# Reshaping a minibinder for an Enterococcus flavodoxin-like protein

An exposed strand edge, a run of loops and a neighboring aromatic patch made up the surface that a 65-residue minibinder covered on a flavodoxin-like domain-containing protein from Enterococcus. All structures were modelled, so every effect on binding was a prediction rather than a measurement.

Target sequence: MTSIIIFFSRAGENYIDGKKKMISVGNTERLARIISEQTQLAAYSIRPIVPYPVNYEEAVEQARLEKLQAQRVDYQKDPIDLEKIKTVFLGFPNWWGTYPRIIQTFLADHEWKDKVIYPFCTHEGSAFGSSLEELSLVCSGAEIKTGLAIRGSKSERADTAIKNWLLSYSKQQS

Starting binder: QKKFKVVHADEEDEKVWKLFKKYMAAKKKGNKKLAIRLLKILLKSKGISPFEKKEIMDLYKEFQQ

At the start, the binder's Lys5 and Val7 paired their backbones with target Gly147 and Ala149, while its Asp10, Asp13 and Glu52 formed salt bridges at the target's Arg151 and Lys154. Each mutant was made from the best design so far, the incumbent.

## G47Y/E55Y

Predicted affinity was higher with G47Y/E55Y, which became the incumbent. In the binder's third helix, Glu55 had lacked a steady partner, whereas Tyr55 lay against target Trp96 and Gly97, a surface suited to a flat ring. Loop residue 47 went from grazing target Arg151 to making a backbone hydrogen bond with it. Either swap could have supplied the gain.

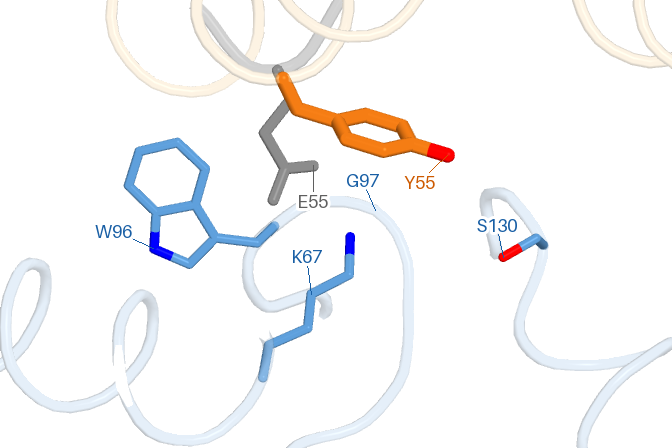
E55Y near target Trp96 and Gly97, with the old binder laid onto the new pose (old side chain gray, new one orange, target residues blue). Only one of the repeated predictions is pictured each time, with dashes for its possible hydrogen bonds; only those that persist from model to model count as bonds in the text.

## F4W/W17F

The modelled interface deteriorated sharply with F4W/W17F. Trp4 kept the partners of Phe4, target Leu132, Glu133, Ser136 and Ile144. In the binder's first helix, Phe17 still reached target Ala127 but lost Phe128 and Gly129, suggesting that the smaller ring covered this loop poorly.

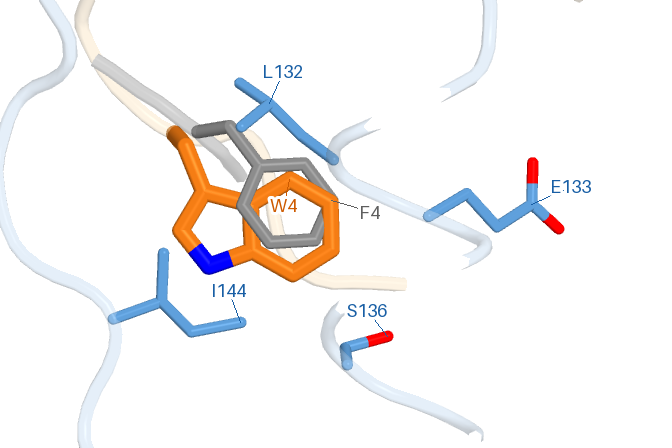
F4W beside target Leu132, Glu133, Ser136 and Ile144.

## V6N/Y55V

V6N/Y55V greatly reduced predicted binding, and the mutant could not be placed reliably. Binder Val6 had rested on target Phe128, an unpromising neighbor for a polar amide, and valine at 55 probably could not replace the ring lying against target Trp96.

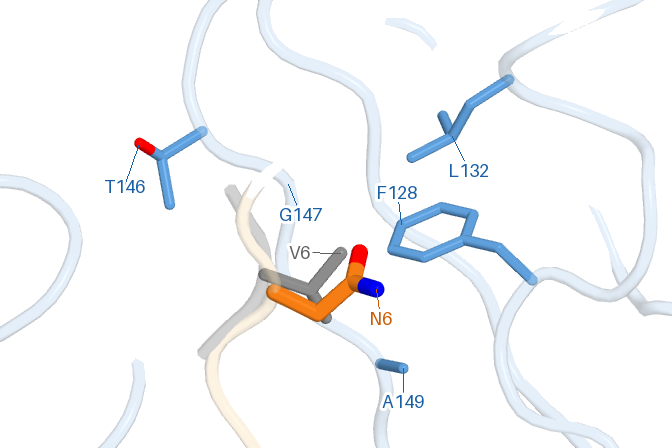
V6N with target Phe128, Leu132 and Ala149.

## D13Q/E52T

With D13Q/E52T, predicted affinity was far lower, and no trustworthy pose emerged. In the incumbent, Asp13 formed a salt bridge with target Arg151, while Glu52 hydrogen-bonded to the target backbone from Glu124 to Ser126. Such loops can cradle a carboxylate, which short, neutral threonine would mimic poorly.

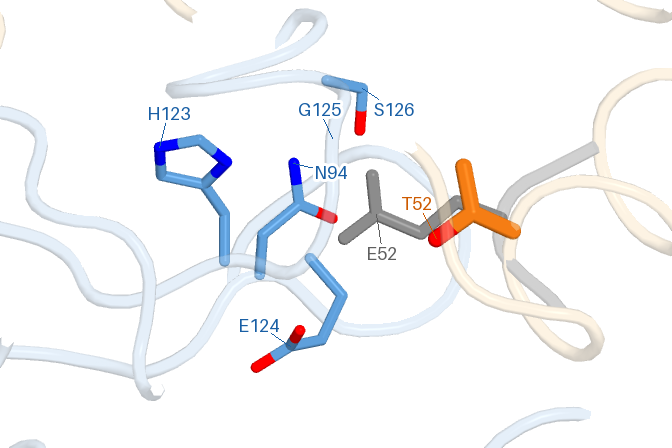
E52T at target Glu124, Gly125 and Ser126.

## V7K/Y55E

Predicted binding was much reduced by V7K/Y55E. Lys7 preserved the backbone pairing but traded target Leu148 for Thr146 and Trp165. Back as glutamate, residue 55 only brushed target Trp96, consistent with the tyrosine having been useful.

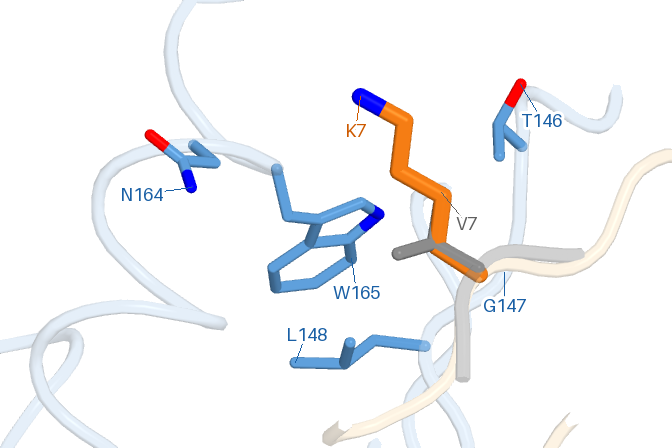
V7K near target Thr146, Leu148 and Trp165.

## D13F/F51V

D13F/F51V made the modelled interface deteriorate severely, leaving the pose uncertain. Phenylalanine could not replace the charge that binder Asp13 had offered target Arg151, and valine presumably had less reach than Phe51, which had touched target Tyr56 and Val60.

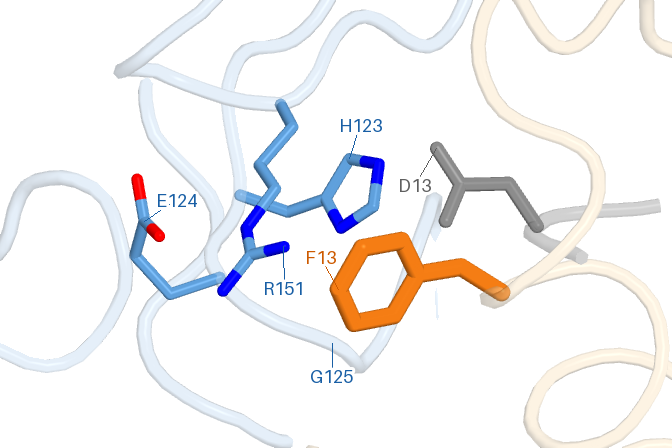
D13F beside target His123 and Arg151.

## K2Y/F4L

Predicted binding was essentially unchanged by K2Y/F4L, so the incumbent stayed. Near the binder's N terminus, Tyr2 settled on target Ser136, which Lys2 had hardly reached, while Leu4 kept only Leu132 among the partners of Phe4. Gain and loss may have cancelled.

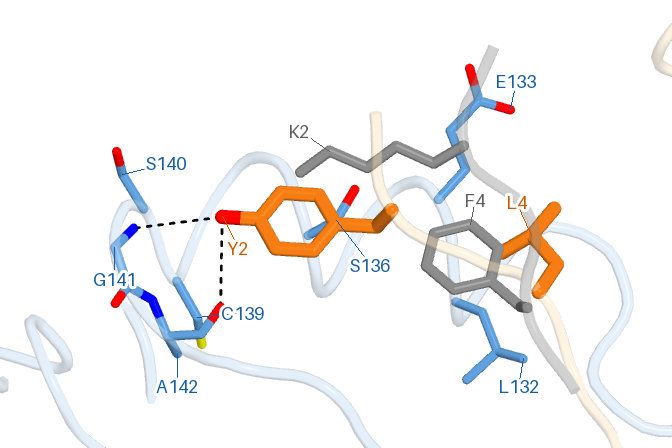
K2Y/F4L with target Leu132, Glu133 and Ser136.

## I48T/E52R

The I48T/E52R mutant had far lower predicted affinity and no dependable pose. Binder Ile48 had leaned on target Gly125, in the loop that held Glu52. Arginine's side chain donates hydrogen bonds where glutamate's accepted them, a plausible mismatch, though the threonine may also have hurt.

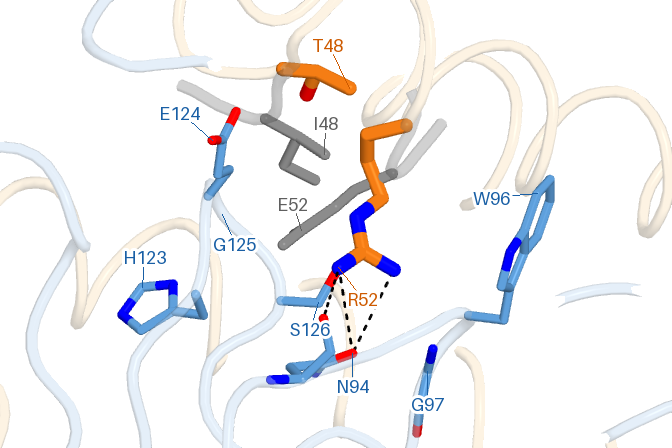
I48T/E52R around target Glu124, Gly125 and Ser126.

## D13Q/F51Y

Predicted affinity was lower for D13Q/F51Y. Gln13 hydrogen-bonded to target Arg151 and the Gly125 backbone, but the salt bridge was gone. Tyr51 kept target Tyr56, exchanged Val60 for Tyr15 and bonded to Glu57. The new hydrogen bonds apparently did not repay the losses.

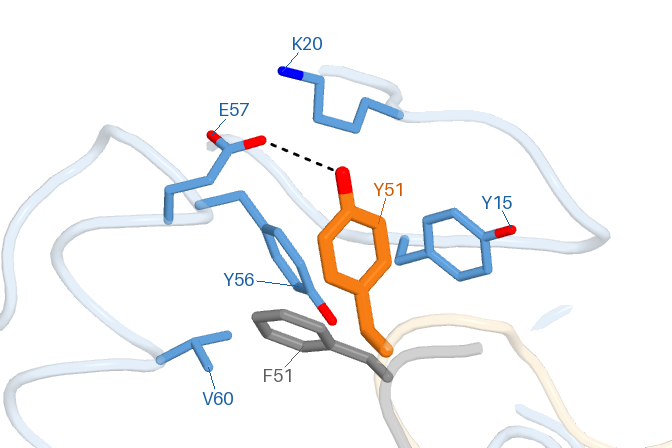
F51Y among target Tyr15, Tyr56, Glu57 and Val60.

## D13I/F20E

D13I/F20E reduced predicted binding heavily, and the binder's placement became unreliable. Its salt bridge from residue 13 to target Arg151 was again impossible, and a charge replaced the Phe20 ring that had covered target Gly129. Both were plausible costs.

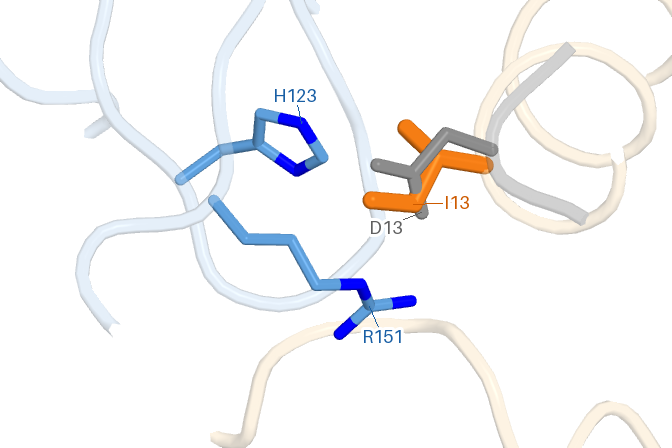
D13I near target His123 and Arg151, with the mutant laid onto the earlier design's pose.

## Y55S/I56Q

The modelled interface deteriorated with Y55S/I56Q. Ser55 still touched target Trp96 but not Gly97, again suggesting a preference for a broad ring. Next door, Ile56 had skimmed target Ser126, and glutamine found no lasting partner.

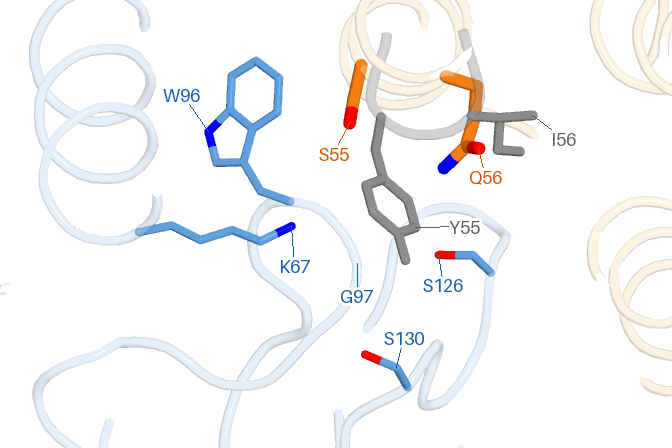
Y55S/I56Q with target Trp96, Gly97 and Ser126.

## V7Q/K28H

V7Q/K28H left predicted affinity about level and was not carried forward. Gln7 retained the backbone pairing and target Leu148, adding Trp165 and a hydrogen bond to the Ala161 backbone. Main-chain pairing may explain the tolerance for a polar side chain. Binder residue 28 made no persistent contact in either form.

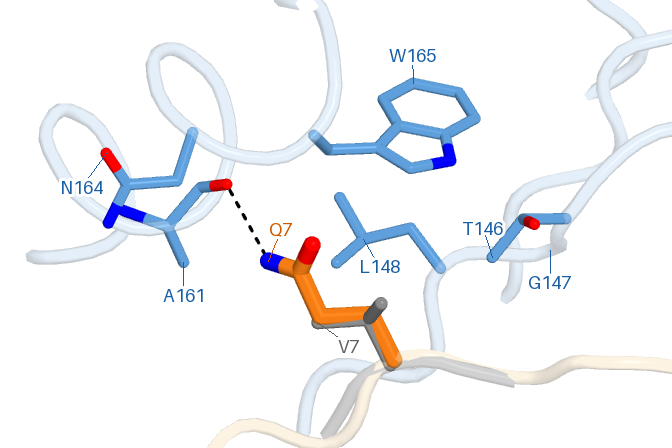
V7Q beside target Leu148, Ala161 and Trp165.

## F20I/F51R

Predicted binding was improved by F20I/F51R, and this mutant took over as incumbent. Ile20 kept target Gly129 and added Ser126. Arg51 gave up target Val60 but stayed against Tyr56, hydrogen-bonded to it and formed a salt bridge with Glu124. A long, positive side chain seemed to suit these aromatic and acidic neighbors, although neither swap was tested alone.

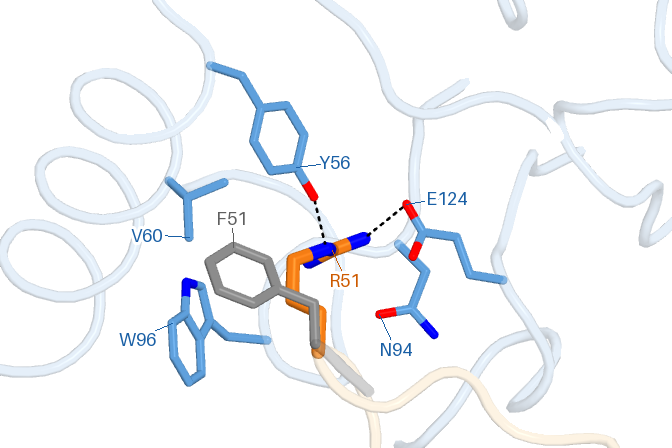
F51R among target Tyr56, Val60, Trp96 and Glu124.

## F4Y/V6Q

F4Y/V6Q lowered predicted affinity. Tyr4 kept the old ring's partners and added a hydrogen bond to target Ser136, while Gln6 remained on Phe128. The cost may have come from setting an amide on that nonpolar surface, or from binder Trp17 losing target Ala127 and Phe128.

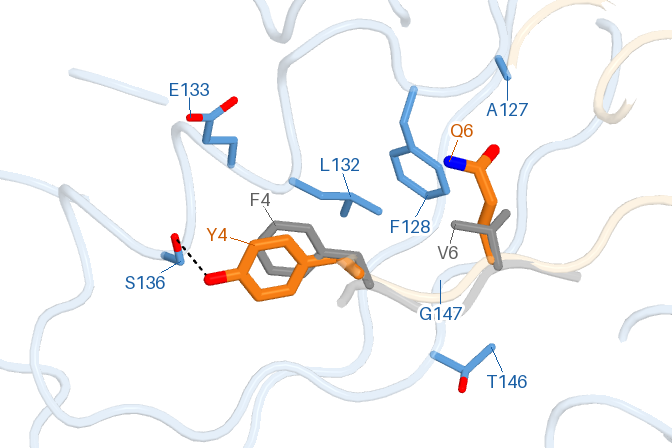
F4Y/V6Q near target Phe128, Leu132 and Ser136.

## A9S/I48A

With A9S/I48A, predicted binding was reduced. Binder Ala9 had scarcely met the target, yet Ser9 touched Ile150 and hydrogen-bonded with Ala149, Arg151 and Lys154. Residue 48 remained marginal, and binder Val7 lost target Thr146 and Trp165. The contacts did not clearly explain the decline.

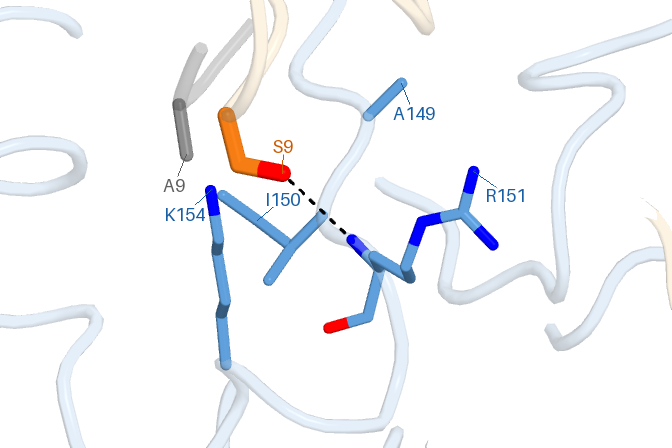
A9S along target Ala149, Ile150, Arg151 and Lys154.

## H8T/I56F

The modelled interface improved with H8T/I56F, and both swaps were kept. Ile56 had no steady contact in the incumbent, but Phe56 reached target Gly125 and Ser126, small residues that leave room for a ring. Thr8, like His8, only grazed the target. Binder Glu12 and Asp13 also gained salt bridges to target Lys154, so the benefit could not be assigned to the ring alone.

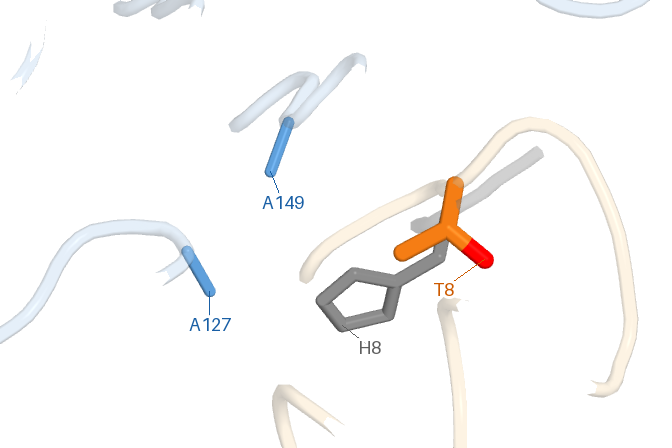
H8T near target Ala127 and Ala149.

## The design with H8T/F20I/G47Y/F51R/E55Y/I56F

This last incumbent was the best overall, with far higher predicted affinity than the start and a confidently modelled interface.

Final binder: QKKFKVVTADEEDEKVWKLIKKYMAAKKKGNKKLAIRLLKILLKSKYISPREKKYFMDLYKEFQQ

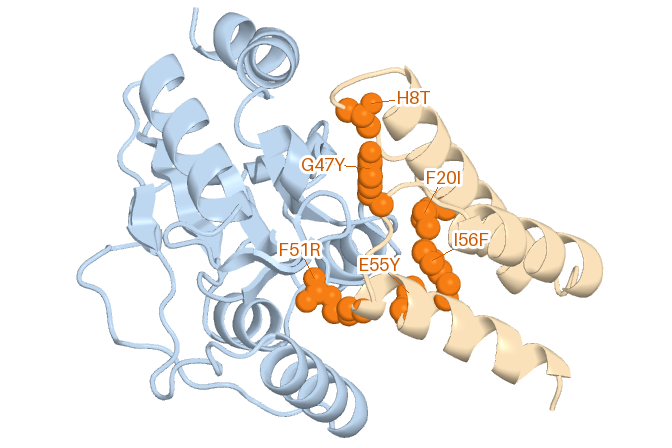
The whole final complex, target pale blue and binder pale orange, with side chains that differ from the start as orange spheres.

## What this target wants from a binder

The predictions favored backbone pairing from binder residues 5 and 7 to target Gly147 and Ala149, flanked by nonpolar Phe4, Val6 and Trp17 over target Phe128 and Leu132. They also favored carboxylates at binder position 13, facing target Arg151 and Lys154, and at 52, facing the backbone of Glu124 to Ser126.

The preferred design set aromatic rings at 47, 55 and 56 against the target loops containing Gly18, Gly97 and Gly125, respectively, and Ile20 against Ser126 and Gly129. Its Arg51 ended up against target Val60, Trp95 and Trp96 without the earlier salt bridge, so reach may have mattered as well as charge.

Because swaps came in pairs, lessons about single positions remained inferences. Still, the models argued against removing the acids at 13 and 52, shrinking the rings at 17 and 55, or making position 6 polar. Extra hydrogen bonds alone were no guarantee of higher predicted affinity.